# Tuning a minibinder against a NUDIX domain protein

The starting design was a 79-residue minibinder with three helices and a short strand, set against a NUDIX domain-containing protein from Alphaproteobacteria. None of these binders was made or tested, and every structure and binding effect is a prediction.

Target sequence: MTERSPGGASGSPARSSDPRLDRETPLHPGTGSAAIIIVDGEYLLQLRDDKHGIFFPGHWGCFGGASDPGESPEQTLVRELGEELGLAPDPSRVRYFTAMEFDLTFAGLAPIRRYFYEVAIDPAVHAKLHLDEGAAMRLFGPEAILTASEPMTPYDGFALWLHINAKRLR

Starting binder: MLTKEEKEILIKFLKKIFKSEDLDDFDFSILSDEELKKVLRTHVKEFFKQLTKGIKDPEKFKKVAEKYGVDADLLKEIF

Modelled complex:
Amino acid sequence: MTERSPGGASGSPARSSDPRLDRETPLHPGTGSAAIIIVDGEYLLQLRDDKHGIFFPGHWGCFGGASDPGESPEQTLVRELGEELGLAPDPSRVRYFTAMEFDLTFAGLAPIRRYFYEVAIDPAVHAKLHLDEGAAMRLFGPEAILTASEPMTPYDGFALWLHINAKRLR
Amino acid sequence: MLTKEEKEILIKFLKKIFKSEDLDDFDFSILSDEELKKVLRTHVKEFFKQLTKGIKDPEKFKKVAEKYGVDADLLKEIF
């Protein structure tokens, strides 16, 4: 009996070399990816729709979303940026930053795991973007984020805080 | 003013909310008491406000705080 080997299905060249992604961390329900989009030192954020029934309505946050079945975090990132902004990011300008995990089971909620990637784009690319999800998009300077001048989702807001402060220490 | 013990408790609390391997390496000693309080007010308070939306019982909030190893009175002072 001859069986065909299921080879070549994972031929993507864009696997991250960051060793933190190679850890044996179990996948969680609610796994997703988020983009820390940087345009000349400012952060491009999305305003969530201000309506009942969505998580943190009317808050600013990163572009991104939940993984589809079988997606890597990088595949999720690329798909969501395409869907939400029409952005096809240059792979050489995408860099894994961190992952954050919320264990919300004490409140009867599913766990959330969110992979954050730096995504650098030029002002010319930013000027051509089209918002396909959410109420608005805007550039935020680090000071506006650190002073919490606008309401932000807690996990995206804290990931941005960490990103700003990690760069200042380096 | 926070005692050293209170600051350590609040940092552990923050790390339990936002679990990340890269956060474990962050040097929180560079933060003043006021900067640490601001991080908690900005990110953790809003999280708990949304998470606890619809909880009417203040004792249930107190028990949630205690599961994170933080006294409700300390959170009340910070928030």

The binder's strand lay along a target strand, with binder K19 and target E101 hydrogen-bonded backbone to backbone. Binder L14, F18, L23, V39 and H43 gathered around F158 on a target helix, while binder L51, V64 and Y68 met F106 on a target loop. Each round mutated the best design so far, called the parent. Mutations always refer to the binder.

## Round 1: F26D

As a variant of the parent, F26D was predicted to bind about equally well, and it was not kept. The loop phenylalanine had rested against target W161, L162, N165 and L169, whereas aspartate found no steady partner. Either the ring contributed little, or a new salt bridge from binder E21 to target R113 compensated.

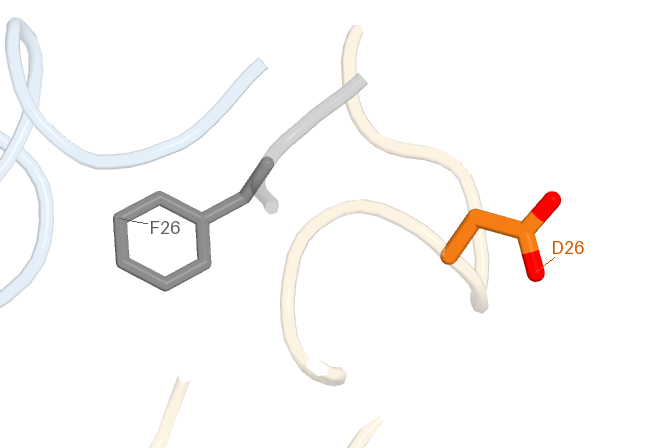
F26D, with the old binder overlaid on the new pose, the old side chain gray and the new orange; target residues, blue in other close-ups, are too distant to appear. Each close-up shows one of several predicted models, with close polar atoms joined by dashes; some don't hold up in repeat predictions, and the text doesn't count them.

## Round 2: F47M + V64I

Predicted affinity for F47M + V64I went up, making this the new parent. In helix 2, methionine kept contact with target F102 and P154 and traded L104 for F106, which I64 in helix 3 only grazed. Binder F48 also reached target F106, and binder I17 gained a backbone hydrogen bond to target D103. Flexible methionine may have let the interface settle, though neither mutation was tried alone.

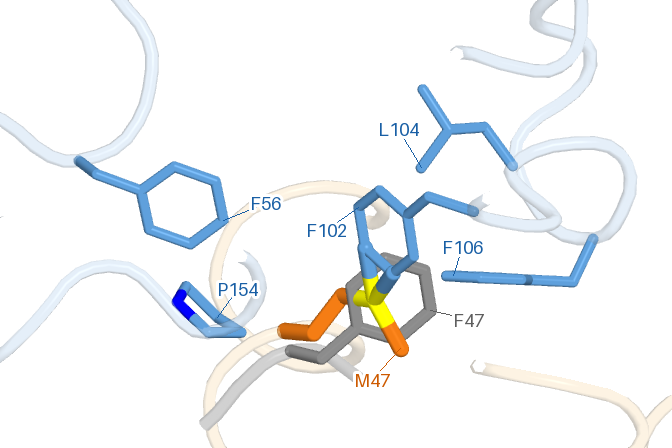
F47M among target F56, F102, L104, F106 and P154.

## Round 3: F18W + E21D + D22V

Modelled binding after F18W + E21D + D22V was reduced, so the parent stayed. On the strand, tryptophan reached target Y155 but left M100. In the following loop, D21 hydrogen-bonded to target T98, while V22 gave up that bond and lay against target F97, T98 and L162. The bulkier ring may have fitted poorly, but the blame cannot be divided.

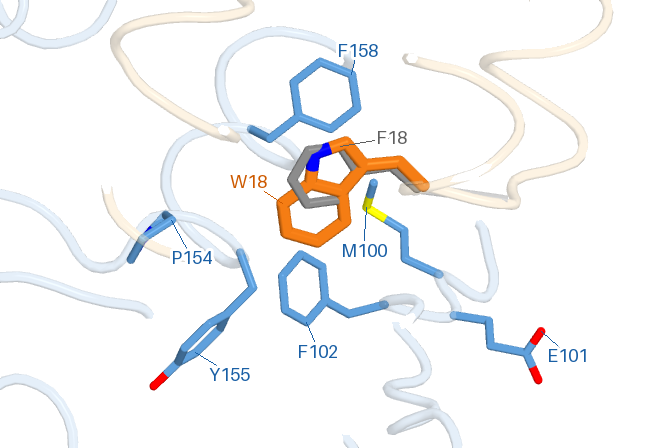
F18W, with the old binder overlaid on the new pose, near target M100, F102, Y155 and F158.

## Round 4: T52N

T52N was expected to leave the complex about as stable as before, and it was not adopted. Both side chains touched target F106 and A107 from helix 2. Asparagine added a hydrogen bond to the F106 backbone, perhaps offset by binder K67 and Y68 losing touch with target T105 and F106, respectively.

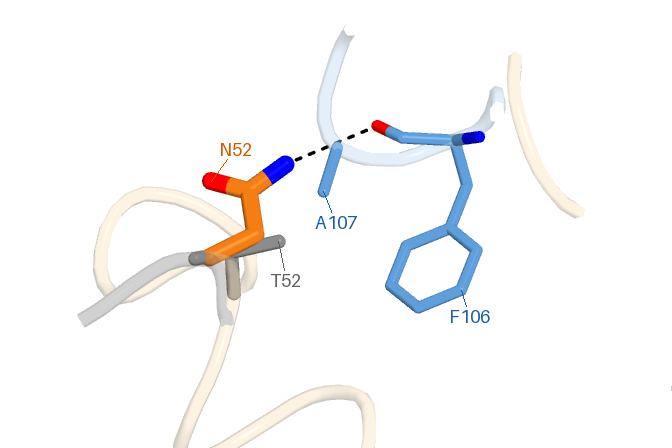
T52N beside target F106 and A107.

## Round 5: I17T

Where I17T was made, computed affinity slipped, and the mutation was dropped. Isoleucine in helix 1 had leaned on target F102 and bonded to the D103 backbone. Threonine only brushed target E101 and F102, suggesting that the larger, greasier side chain helped hold the backbones together.

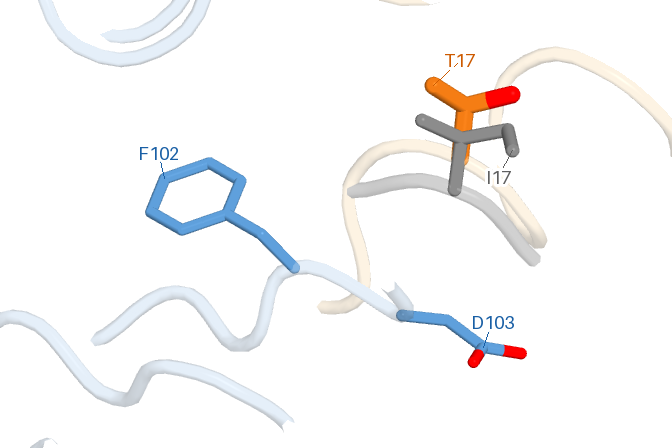
I17T beside target F102 and D103.

## Round 6: L31Y + K38I

When L31Y + K38I was introduced, predicted binding weakened sharply, and the parent stood. The loop tyrosine kept contact with target W161 and hydrogen-bonded to N165, while I38 in helix 2 still met target T147. Farther away, binder L51, K67 and Y68 lost contacts, but these changes do not readily explain so large a fall.

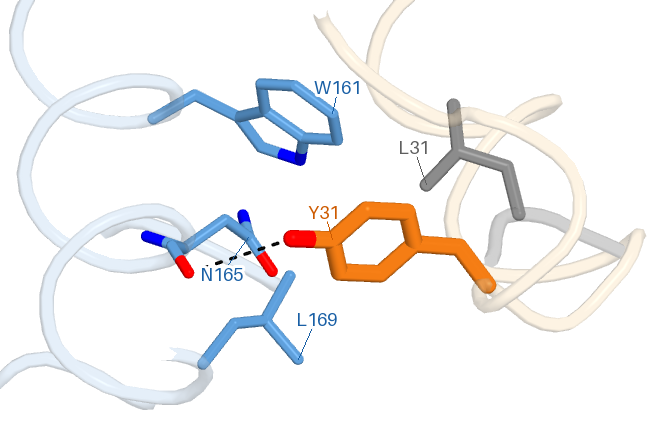
L31Y near target W161, N165 and L169.

## Round 7: H43F

The H43F variant was a stronger predicted binder and became the parent. Histidine in helix 2 had sat against target G157 and F158, hydrogen-bonding to the latter's backbone. Phenylalanine gave up that bond, kept both neighbours and added target W161. This aromatic patch apparently valued a nonpolar ring above the hydrogen bond. Binder D27 also gained a backbone bond to target L169.

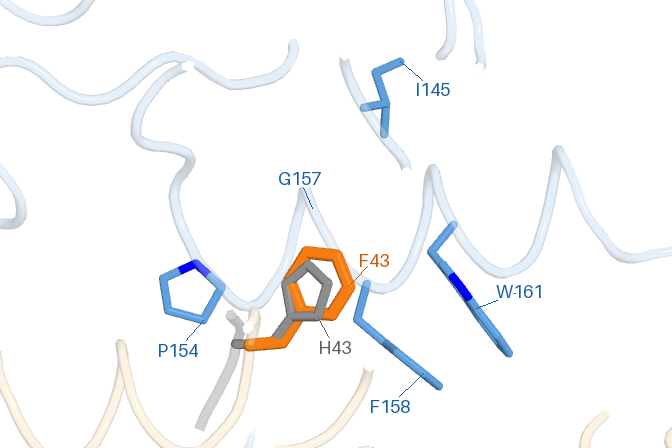
H43F among target P154, G157, F158 and W161.

## Round 8: K19H + F48Y

Predicted affinity for K19H + F48Y stayed about the same, so the parent remained. H19 preserved the strand's bond to target E101, which needs only backbone atoms. Y48 met target F106 as phenylalanine had, with no evident role for its added hydroxyl.

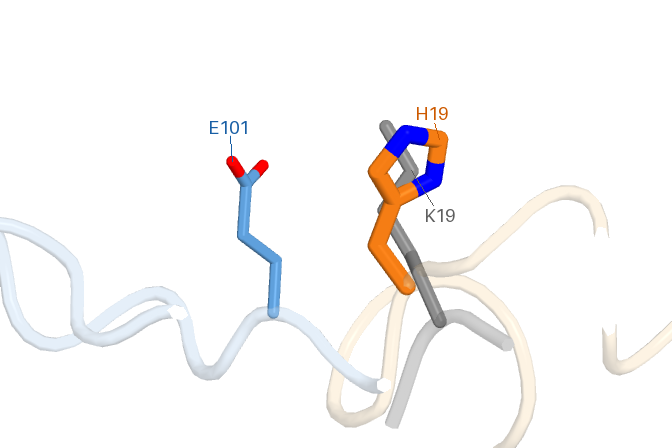
K19H beside target E101.

## Round 9: F26V

Computed binding after F26V was essentially unchanged, and the mutation was set aside. Valine kept target L169, lost L162 and A166, and picked up R170. As in round 1, the phenylalanine on this loop seemed dispensable.

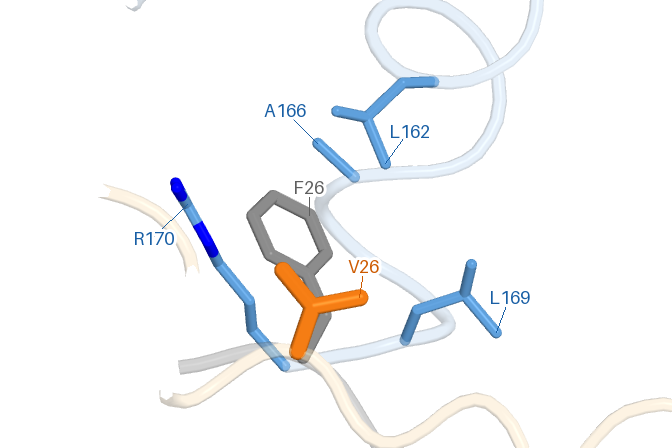
F26V near target L162, A166, L169 and R170.

## Round 10: F48L

F48L was expected to leave the complex much as it was, and it was not carried forward. Leucine took over the contact with target F106, so this helix 2 position apparently did not need an aromatic ring.

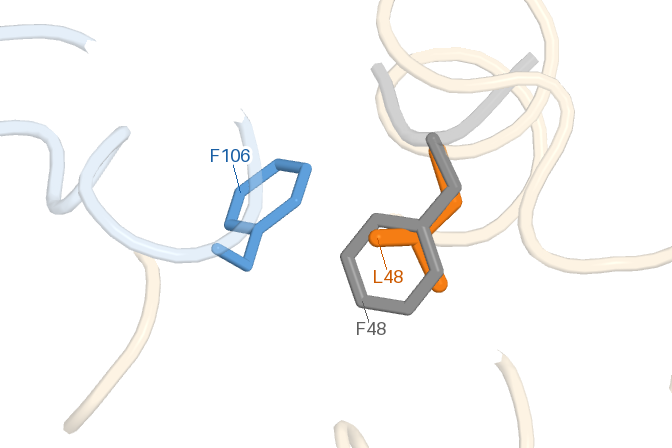
F48L beside target F106.

## Round 11: F18I

With F18I in place, modelled affinity slipped, and phenylalanine stayed. Isoleucine still touched target F102 and F158 and added M100, but binder M47 and T52 lost contact with target F106 and A107, respectively. A flat ring may fit among the target's phenylalanines better than a branched chain does.

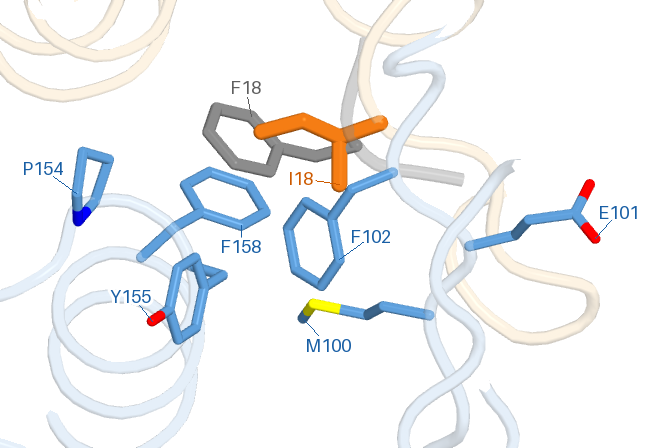
F18I among target M100, F102 and F158.

## Round 12: E21I + L23K + F26Y

Once E21I + L23K + F26Y was introduced, predicted binding improved, and this loop variant became the parent. I21 exchanged a salt bridge to target R113 for a backbone bond to A99 and contact with A99, M100, E101 and R113. Isoleucine favors extended backbones, which may have helped lengthen the strand pairing.

K23 let go of target L162, while Y26 stayed against L162 and L169 and added hydrogen bonds to T98 and R170. Tyrosine plausibly suited this partly greasy, partly polar site, but no single mutation can take the credit.

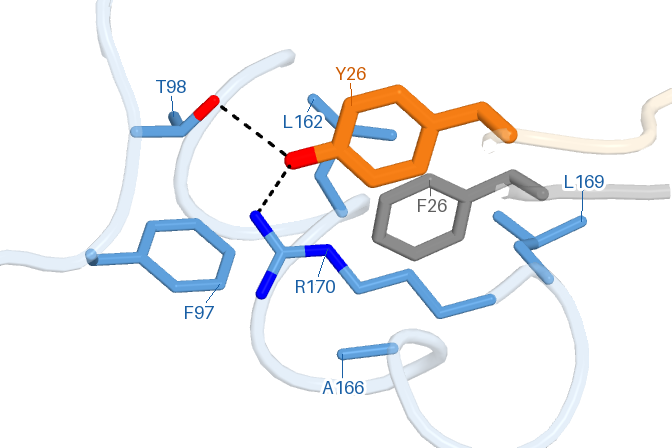
F26Y near target T98, L162, L169 and R170.

## Round 13: I17Y

As a variant of the parent, I17Y was a weaker predicted binder and was discarded. Tyrosine kept the backbone bond to target D103 and pressed against D103 and F106, while binder K67 and Y68 lost contacts with target T105 and D103. The large ring may have crowded helix 3.

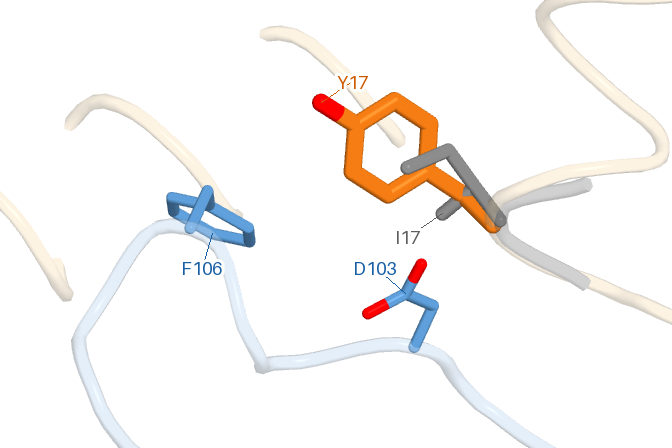
I17Y beside target D103 and F106.

## Round 14: D27T + Y68D

Predicted affinity for D27T + Y68D dropped steeply, leaving the parent in place. Binder D27 had bonded to the backbone of target L169, and Y68 had hydrogen-bonded to target D103 and touched F106. The variant could not be placed reliably, so its contacts are unknown. Repulsion between the new aspartate and target D103 is one possible cause.

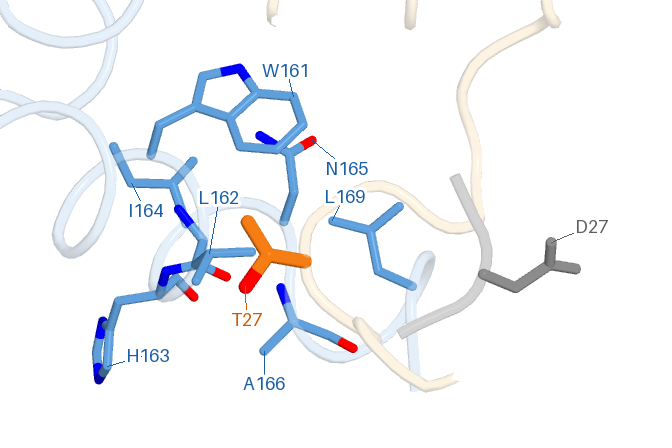
D27T, with the variant overlaid on the parent's pose, near target W161, L162, N165 and L169.

## Round 15: Y26F + F43W + Y68S

Modelled binding after Y26F + F43W + Y68S was reduced, and the set was rejected. Without the hydroxyl, F26 lost the bonds to target T98 and R170. W43 reached target M152 but left W161, and little S68 no longer engaged target D103 or F106. Any of these losses could have mattered.

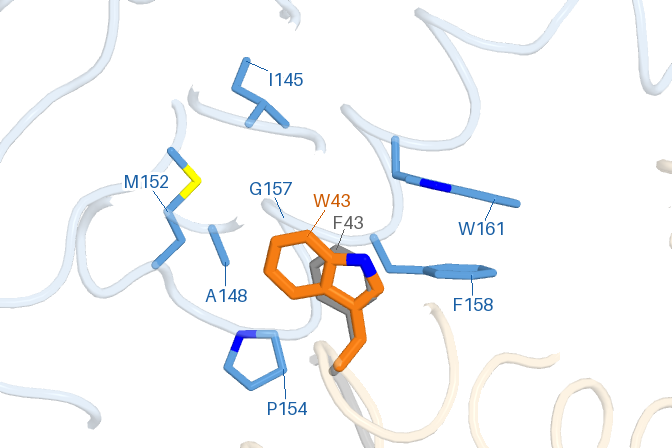
F43W among target M152, P154, G157, F158 and W161.

## Round 16: K19N + D27I + K53N

K19N + D27I + K53N was expected to weaken the complex and was not kept. N19 retained the backbone bond to target E101, and loop position 53 still had no steady partner. I27 lay against target W161, N165 and L169 but lost the backbone bond to L169. Binder D22 and Y26 also lost hydrogen bonds, hinting at a disturbed loop.

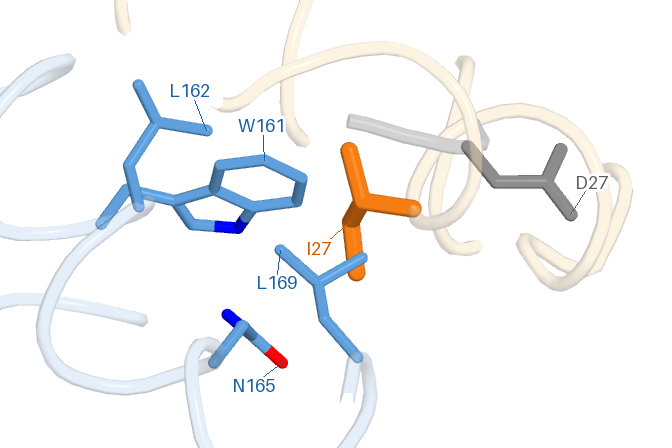
D27I near target W161, L162, N165 and L169.

## Round 17: I17N + K53Y + K67R

Where I17N + K53Y + K67R was made, computed affinity fell, and the parent held. R67 in helix 3 gained a salt bridge to target D103 and a hydrogen bond to T105, while Y53 made no lasting contact. Like threonine before it, polar N17 lost the backbone bond to target D103, which may have outweighed those gains.

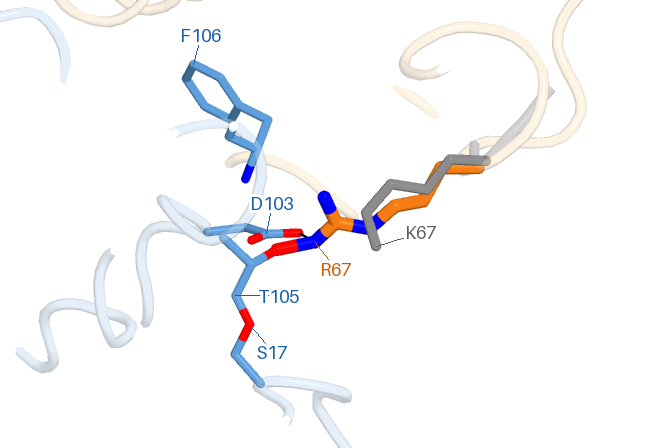
K67R near target D103, T105 and F106.

## The final design

The best design came from round 12 and carried E21I + L23K + F26Y + H43F + F47M + V64I. Its predicted binding was far better than the starting design's, and its interface was modelled with confidence.

Final binder: MLTKEEKEILIKFLKKIFKSIDKDDYDFSILSDEELKKVLRTFVKEMFKQLTKGIKDPEKFKKIAEKYGVDADLLKEIF

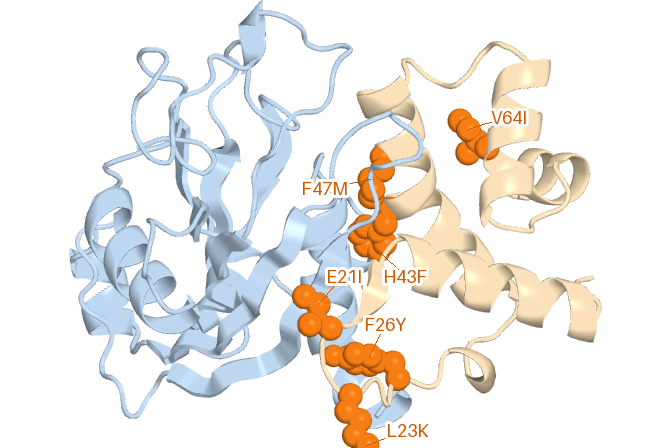
The final complex, with the target pale blue, the binder pale orange and the side chains changed from the start as orange spheres.

## What this target wants

The predictions favor nonpolar cover for the target's F102, F158 and W161, particularly phenylalanine at binder positions 18 and 43. Around target F106, the best design placed M47, F48, L51, I64 and Y68, with leucine serving equally well at 48. The predictions also favor backbone pairing along target A99, E101 and D103, supplied by binder I21, K19 and I17. Position 17 appears to need a medium-sized hydrophobic side chain. Position 26 was tolerant, though tyrosine there added hydrogen bonds in an improved variant.

The clearest things to avoid are small polar or bulky aromatic residues at binder position 17 and isoleucine at 18. Replacing binder D27 or Y68, putting tryptophan at 18 or 43, and making L31Y + K38I also lowered predicted binding, though each was tried only in combination. New hydrogen bonds and salt bridges did not reliably help, so the predictions favor protecting the hydrophobic fit and backbone pairing first.